# Designing a minibinder against CsgE

A leucine on one of the target's β-strands lies at the heart of this site, with a binder strand running beside its backbone and a binder helix covering its side chain. The target is the curli production assembly/transport component CsgE from an Acidobacteriota bacterium. All structures and changes in binding described here came from a computational model of the interface, and none was measured.

Target sequence: MHRQLLVTLTTIVILVAANPTTAAQNSKRDNLKGIGPLDLIIEDLQPDLERGQLTRAMLQTVVEDRLHQSDIALSKTADPYIYLNVNSFAINEDLYAYSIDLQVNASVTLAETGQVTVATIWSVAALGRVSSTRLPTIINDVINQVDKLANDYVAVNPIQP

Starting binder, 63 residues: MKVTLTVTKTEDYYSIKFSNMSPSGRKLYDELKDKAIEFFKSDDPEKPLLEFLKEKYGYELEE

That leucine is target L127. The binder's second strand paired with the target strand spanning A125 to R129, while its first strand paired with the target's N-terminal segment, from T8 to V16. Each step altered the running best, and its changes were carried forward only if predicted binding improved.

## The paired strands and the first helix

In the first step, I16->L + K17->Y + M21->I produced looser predicted binding than the starting design. Binder L16 kept the backbone hydrogen bond to target L127. Y17 exchanged a salt bridge with target D141 for packing against V124, Q145 and K148, while I21 reached target V124 and A125 but no longer S123. No single change could be blamed.

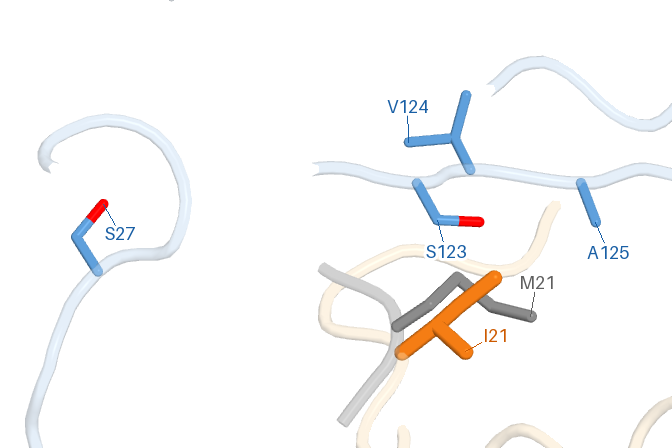
M21->I beside target S27, S123, V124 and A125, with the old side chain gray, the new one orange and target residues blue. The close-ups each come from a single predicted structure, whose polar contacts are dashed; only those that persist from model to model count as bonds in the text.

When L5->N + P23->S was tried, the target was predicted to be held far more weakly. Binder L5 had bonded to the backbone of target I12 and rested against I14, whereas asparagine only grazed V13. Binder M1 and V3 also lost their strand pairing. Position 23 had hardly touched the target, so the likelier cause was a polar amide placed among hydrophobic side chains.

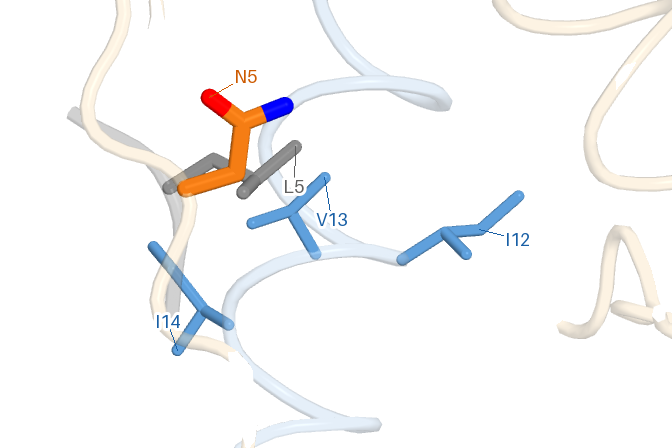
L5->N with target I12, V13 and I14.

Under R26->A + F40->R, the predicted interface became much weaker. The model could not place this binder with confidence, so its new contacts were unknown. Binder R26 had formed a salt bridge with target D101, and F40 had covered target L127, G128 and R129. An arginine there would plausibly suit neither the leucine nor the positive charge of R129.

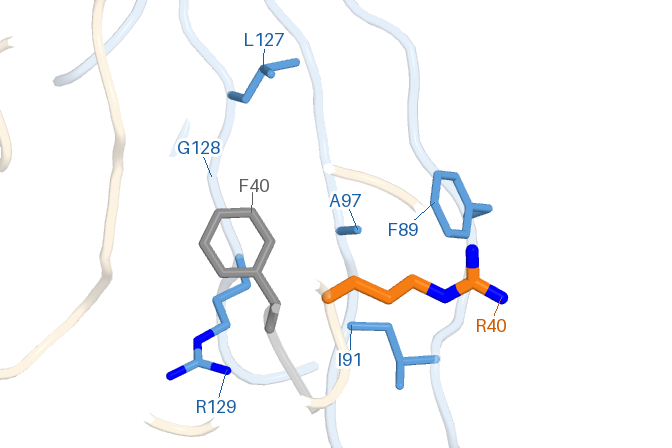
F40->R among target F89, I91, A97, L127, G128 and R129.

Next, L5->E + D12->Y + Y14->F was expected to weaken the complex greatly. Binder E5 made no lasting contact, the pose moved, and the first strand lost its bonds to target T10, I14 and V16. Y12 traded a salt bridge with target R134 for backbone bonds to V130 and S131, while F14 stayed paired with R129. As with asparagine, a polar residue at position 5 seemed to loosen the first strand.

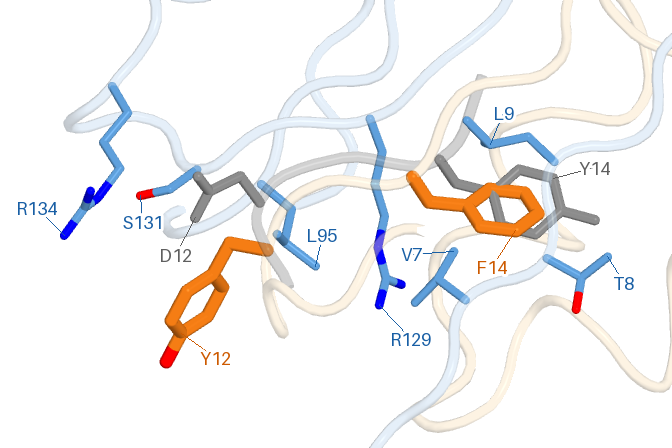
D12->Y + Y14->F near target V7, T8, L9, L95, R129, S131 and R134.

With M21->D + L32->D + I37->L, the modelled interaction was severely undermined. Binder D21 left target S123, V124 and A125 for a backbone bond to K28, and D32 lost a faint contact with target L127. L37 lay against target F89 and L127 instead of F89 and I91. The pose shifted, and the start of the first strand slipped by one residue. Two new charges in formerly hydrophobic positions may have been responsible.

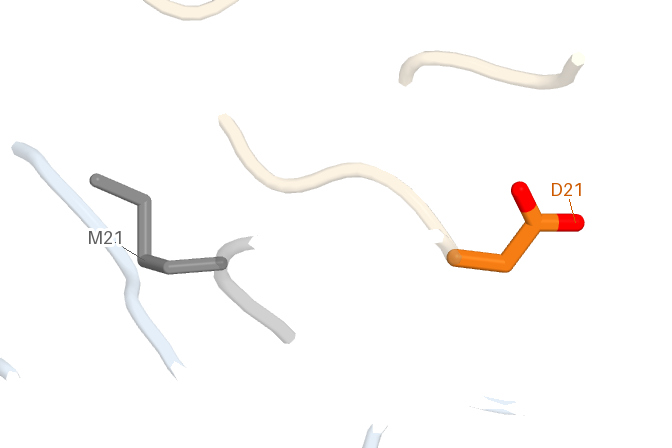
M21->D, with the old binder overlaid on the new pose and no target residue near enough to draw.

## The hairpin turn and the strand side chains

The K9->A + E11->F variant was compared with the running best, and its predicted binding was judged worse. Binder A9 retained the backbone bond to target T8. E11 had rested against target R3, an opposite charge, while phenylalanine only brushed L6. The ring apparently found little surface to bury in exchange.

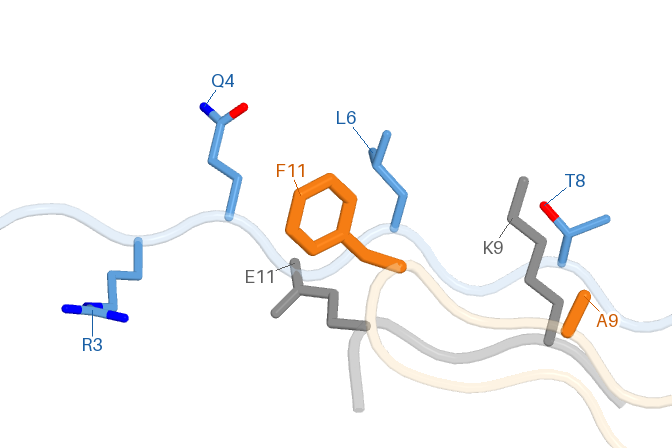
K9->A + E11->F beside target R3, Q4, L6 and T8.

The combination K2->L + S15->K + F18->V produced looser computed binding. Binder K15 replaced serine's hydrogen bond to target D141 with a salt bridge, but K17 lost its own bridge to that aspartate. V18 kept the backbone bond to target A125 without the ring's packing against A125 and L127, and L2 left target V13. The binder thus seemed to have merely moved a salt bridge while giving up hydrophobic contact.

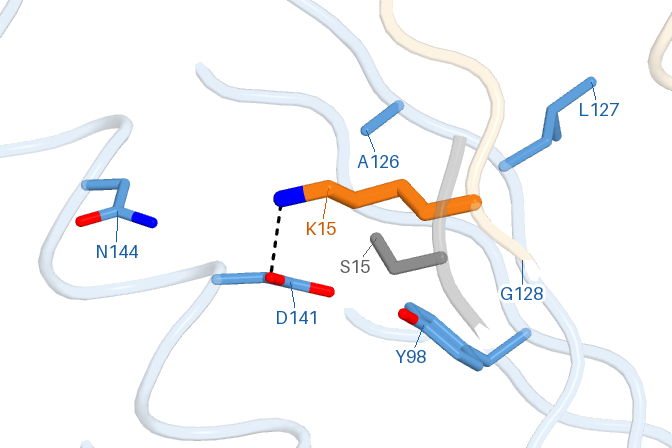
S15->K with target Y98, A126, L127, G128, D141 and N144.

## Along the target's N-terminal segment

When N20->D + G58->E was tried, the target was predicted to be held more tightly, and this variant became the running best. Binder position 20 only skimmed target S27 before and after. G58 had made no stable contact, but E58 bonded to the backbone of target L15 and packed against it. Replacing a flexible glycine may have steadied the pairing on this edge, although the two changes were never separated.

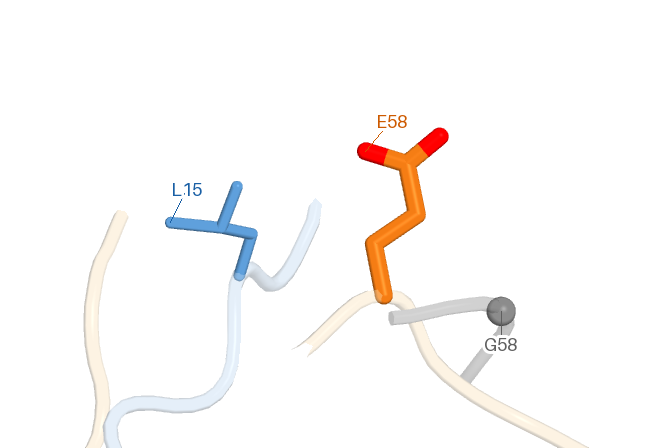
G58->E beside target L15.

Under M1->D + V3->I + E46->L, the predicted interface became neither stronger nor weaker. The first strand slid by two residues, so binder positions 1, 3 and 5 paired with target A18, V16 and I14 instead of V16, I14 and I12. Binder L46 only grazed target I12 and I14. The target's repetitive hydrophobic sequence probably offered similar surroundings in either register.

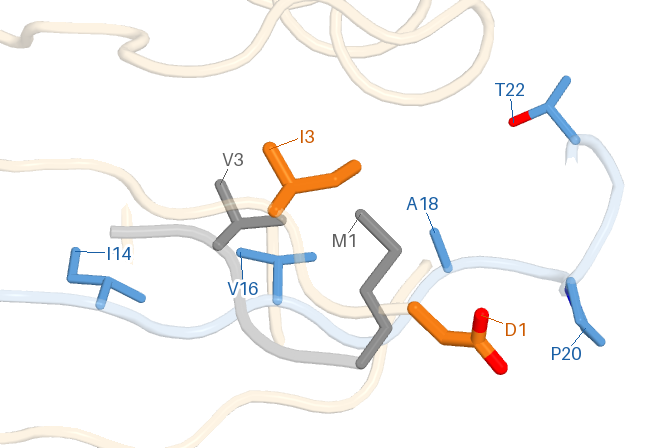
M1->D + V3->I along target I14, V16, A18, P20 and T22.

In the next step, M1->D + K17->F + Y59->V was expected to strengthen the complex, and it became the running best. Binder D1 kept the backbone bond to target V16, while V59 touched target I12 and I14 more lightly than tyrosine had. F17 gave up the salt bridge to target D141 and settled against V124, Q145 and K148, whose nonpolar portions can cradle a ring. Tyrosine had reached the same patch in a variant predicted to bind less well, so those contacts alone did not explain the gain.

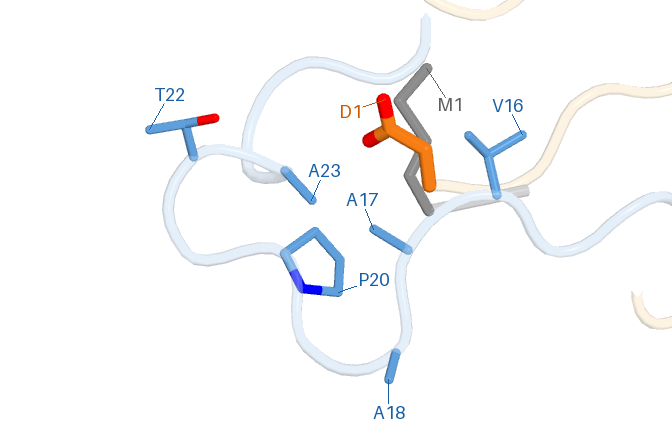
M1->D near target V16, A17, A18, P20, T22 and A23.

## The margins of the sheet

With T8->E + K33->F, the modelled interaction was essentially undisturbed. Binder E8 kept its contact with target L9, reached V7 and hydrogen-bonded to N144, but it also approached the like-charged D141. Binder F33 added target F89 to the lysine's contact with L127. Repulsion might have offset the new contacts.

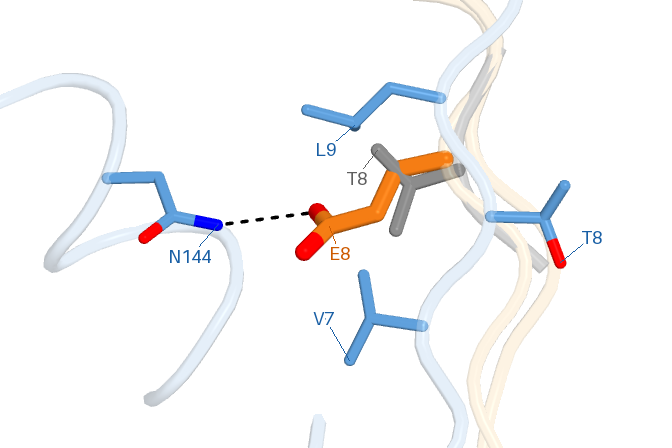
T8->E with target V7, T8, L9 and N144.

The T4->E + K33->F variant was set against the running best, and its predicted binding was judged equivalent. Binder E4 leaned on target T11, which threonine had only brushed, and F33 again bridged target F89 and L127. Two neutral results with different partners suggested that this extra ring added little.

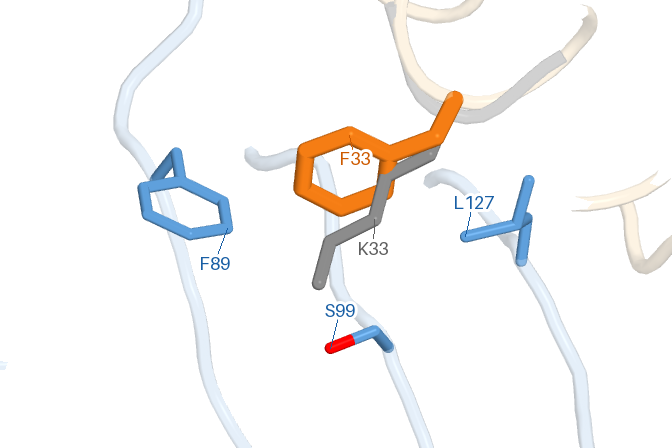
K33->F beside target F89, S99 and L127.

Likewise, V3->A + S24->N + R26->Y produced about the same computed binding. Binder A3 preserved the backbone bond to target I14, and N24 rested on target V16 as serine had. Y26 hydrogen-bonded to target S123, where arginine had by now made only a glancing contact. Arginine was therefore dispensable in this design, which pointed indirectly to F40->R as the earlier problem.

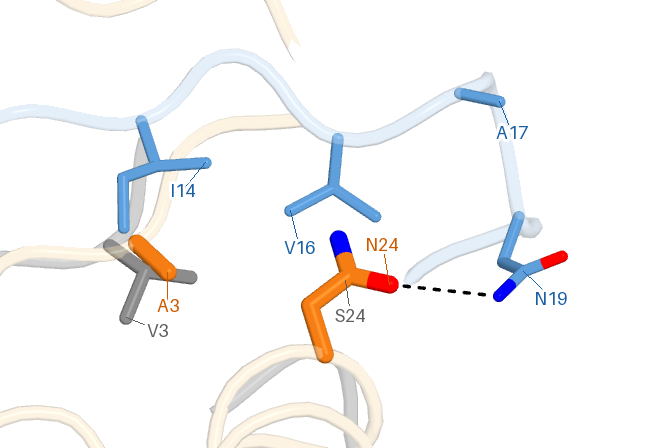
V3->A + S24->N near target I14, V16, A17 and N19.

## The binder's loops and strand ends

When D20->H + K41->F + P45->Q was tried, the target was predicted to be held far more weakly. Binder H20 leaned against target K28, F41 stayed on I91, and Q45 mostly lost proline's contact with R129. Farther away, binder D1 and V3 lost their backbone bonds to the target. The local changes did not readily explain that distant loss.

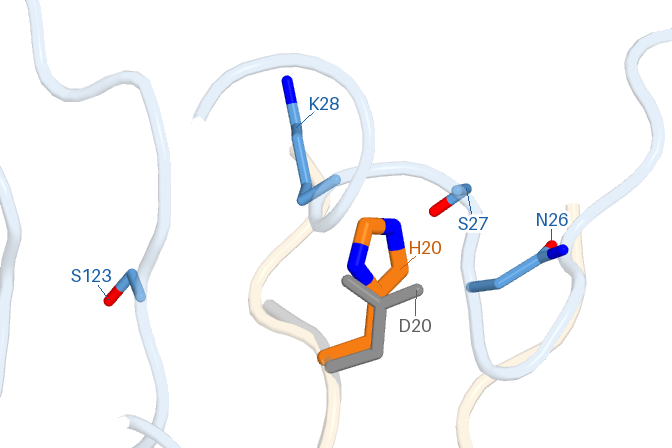
D20->H with target N26, S27, K28 and S123.

Under S42->A + Y57->N, the predicted interface became weaker. Binder A42 kept the backbone hydrogen bond to target R129. Y57 had covered target I14 and V16, but the smaller, polar asparagine scarcely reached I14, and binder E58 and E60 lost their pairing with target L15 and V13. The ring had probably helped hold the third strand in place.

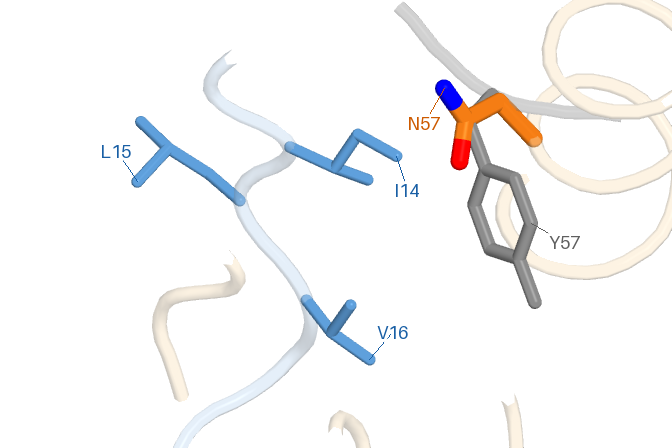
Y57->N beside target I14, L15 and V16.

The set V7->N + K33->E + E62->Q was expected to weaken the complex. Binder N7 and Q62 retained backbone bonds to target T10 and T11, respectively, and E33 gained a hydrogen bond to target S99. However, binder D12, Y13 and S15 lost contacts with T137, N140 and D141 on the target's helix. Asparagine's poor fit to strands, or a carboxylate beside target F89 and L127, could have contributed.

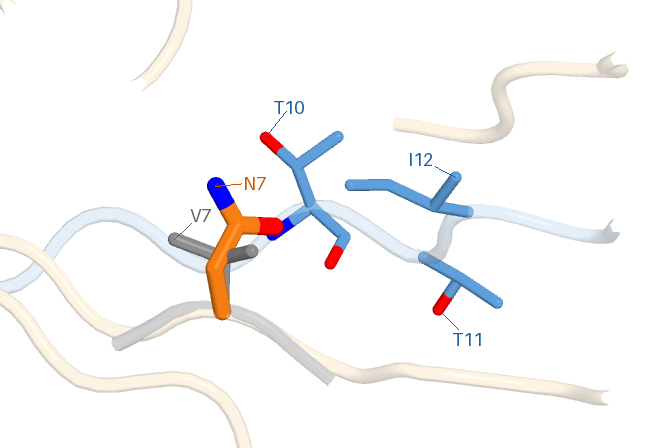
V7->N with target T10, T11 and I12.

With D1->E + E11->G + E63->Q, the modelled interaction remained about as strong. The first strand again slid by two residues, pairing binder E1 with target A18, V3 with V16 and L5 with I14. Binder positions 11 and 63 made at most faint contacts before and after. Staying paired appeared to matter more than the exact register.

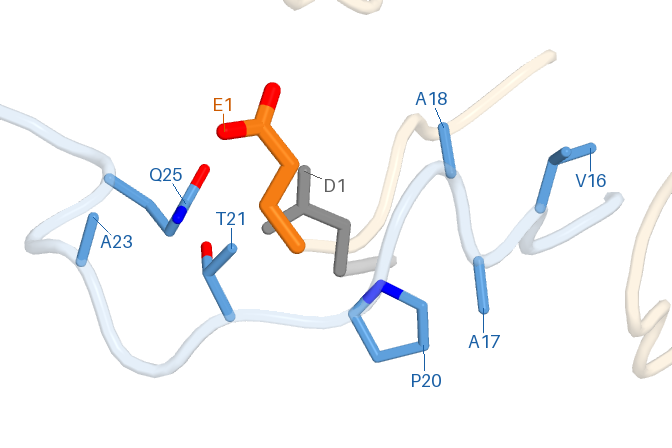
D1->E near target V16, A17, A18, P20, T21, A23 and Q25.

## Around the second strand

The Y13->Q + M21->Q + L49->I variant was compared with the running best, and its predicted binding was judged equivalent. Binder Q13 stayed against target V130 and replaced contact with N140 by hydrogen bonds to Y98 and T137. I49 lost a faint contact with target I12. Q21 still reached target S123 and V124, though without methionine's backbone bond or its contact with A125. Long, neutral glutamine may have suited position 21 better than branched isoleucine or charged aspartate.

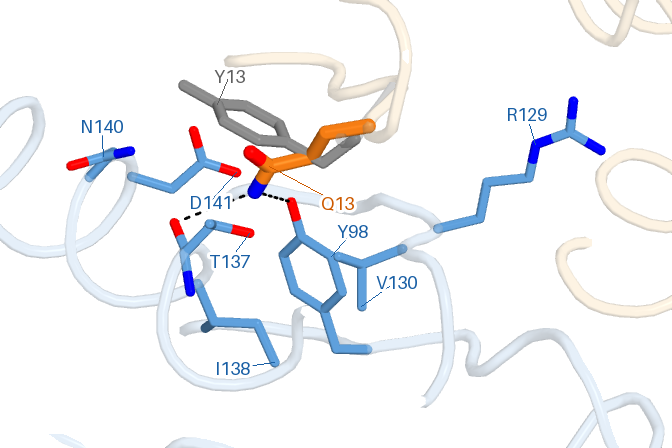
Y13->Q among target Y98, R129, V130, T137, I138, N140 and D141.

The combination Y14->F + Y29->M + E63->Q produced equivalent predicted binding. Binder F14 remained paired with target R129, and Q63 still only brushed target L9 and T10. M29 lost tyrosine's hydrogen bond to target D101 but continued to cover A125 and L127. Neither hydroxyl seemed essential, making Y14->F an unlikely cause of the earlier large loss.

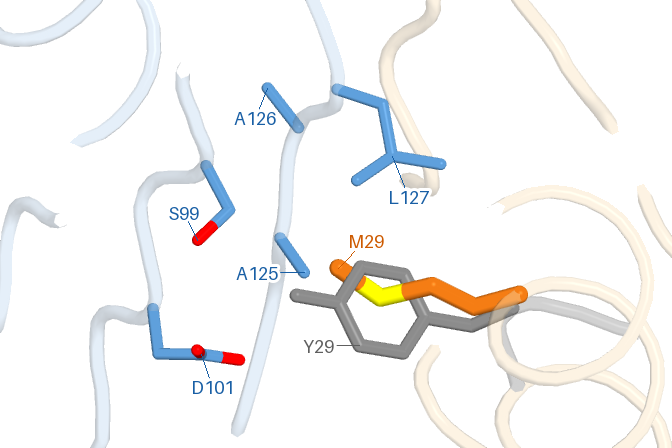
Y29->M with target S99, D101, A125, A126 and L127.

## What the target asks of a binder

The best design carried M1->D + K17->F + N20->D + G58->E + Y59->V. Its predicted binding was far better than that of the start, and its interface was modelled with confidence.

Final binder: DKVTLTVTKTEDYYSIFFSDMSPSGRKLYDELKDKAIEFFKSDDPEKPLLEFLKEKYEVELEE

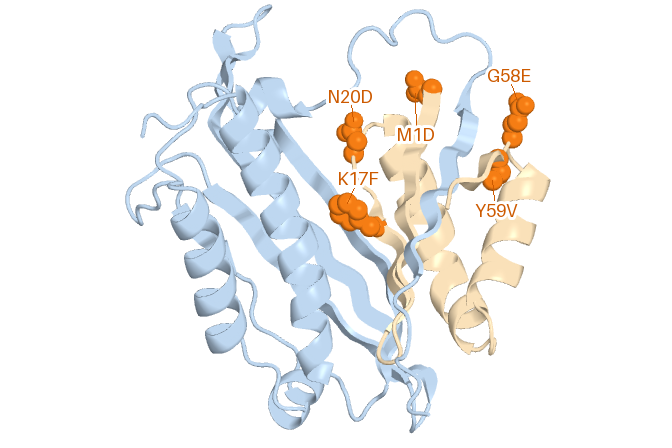
The whole final complex, with the target pale blue, the binder pale orange and side chains that differ from the start as orange spheres.

The predictions favored backbone pairing along both edges of the target's N-terminal segment, through binder positions 1, 3, 5, 7 and 9 on one side and 58, 60 and 62 on the other. Positions 14, 16 and 18 supplied further pairing with target R129, L127 and A125.

Among side chains, they favored leucine at binder position 5 and an aromatic ring at 57 over the target's I14 region, with phenylalanines at 18 and 40 around target L127. The best design also placed F17 against target V124, Q145 and K148, and E58 beside target L15. Position 21 appeared to suit a long, uncharged side chain, and position 29 a large hydrophobic one. Because changes came in groups, these preferences remained inferences.

The predictions argued against polar residues at binder positions 5 and 57, smaller side chains at 18, and new charges at 21, 32 or 40. Extra salt bridges and hydrogen bonds at the margins brought no reliable predicted gain, and the most consistent warning sign was a strand coming unpaired.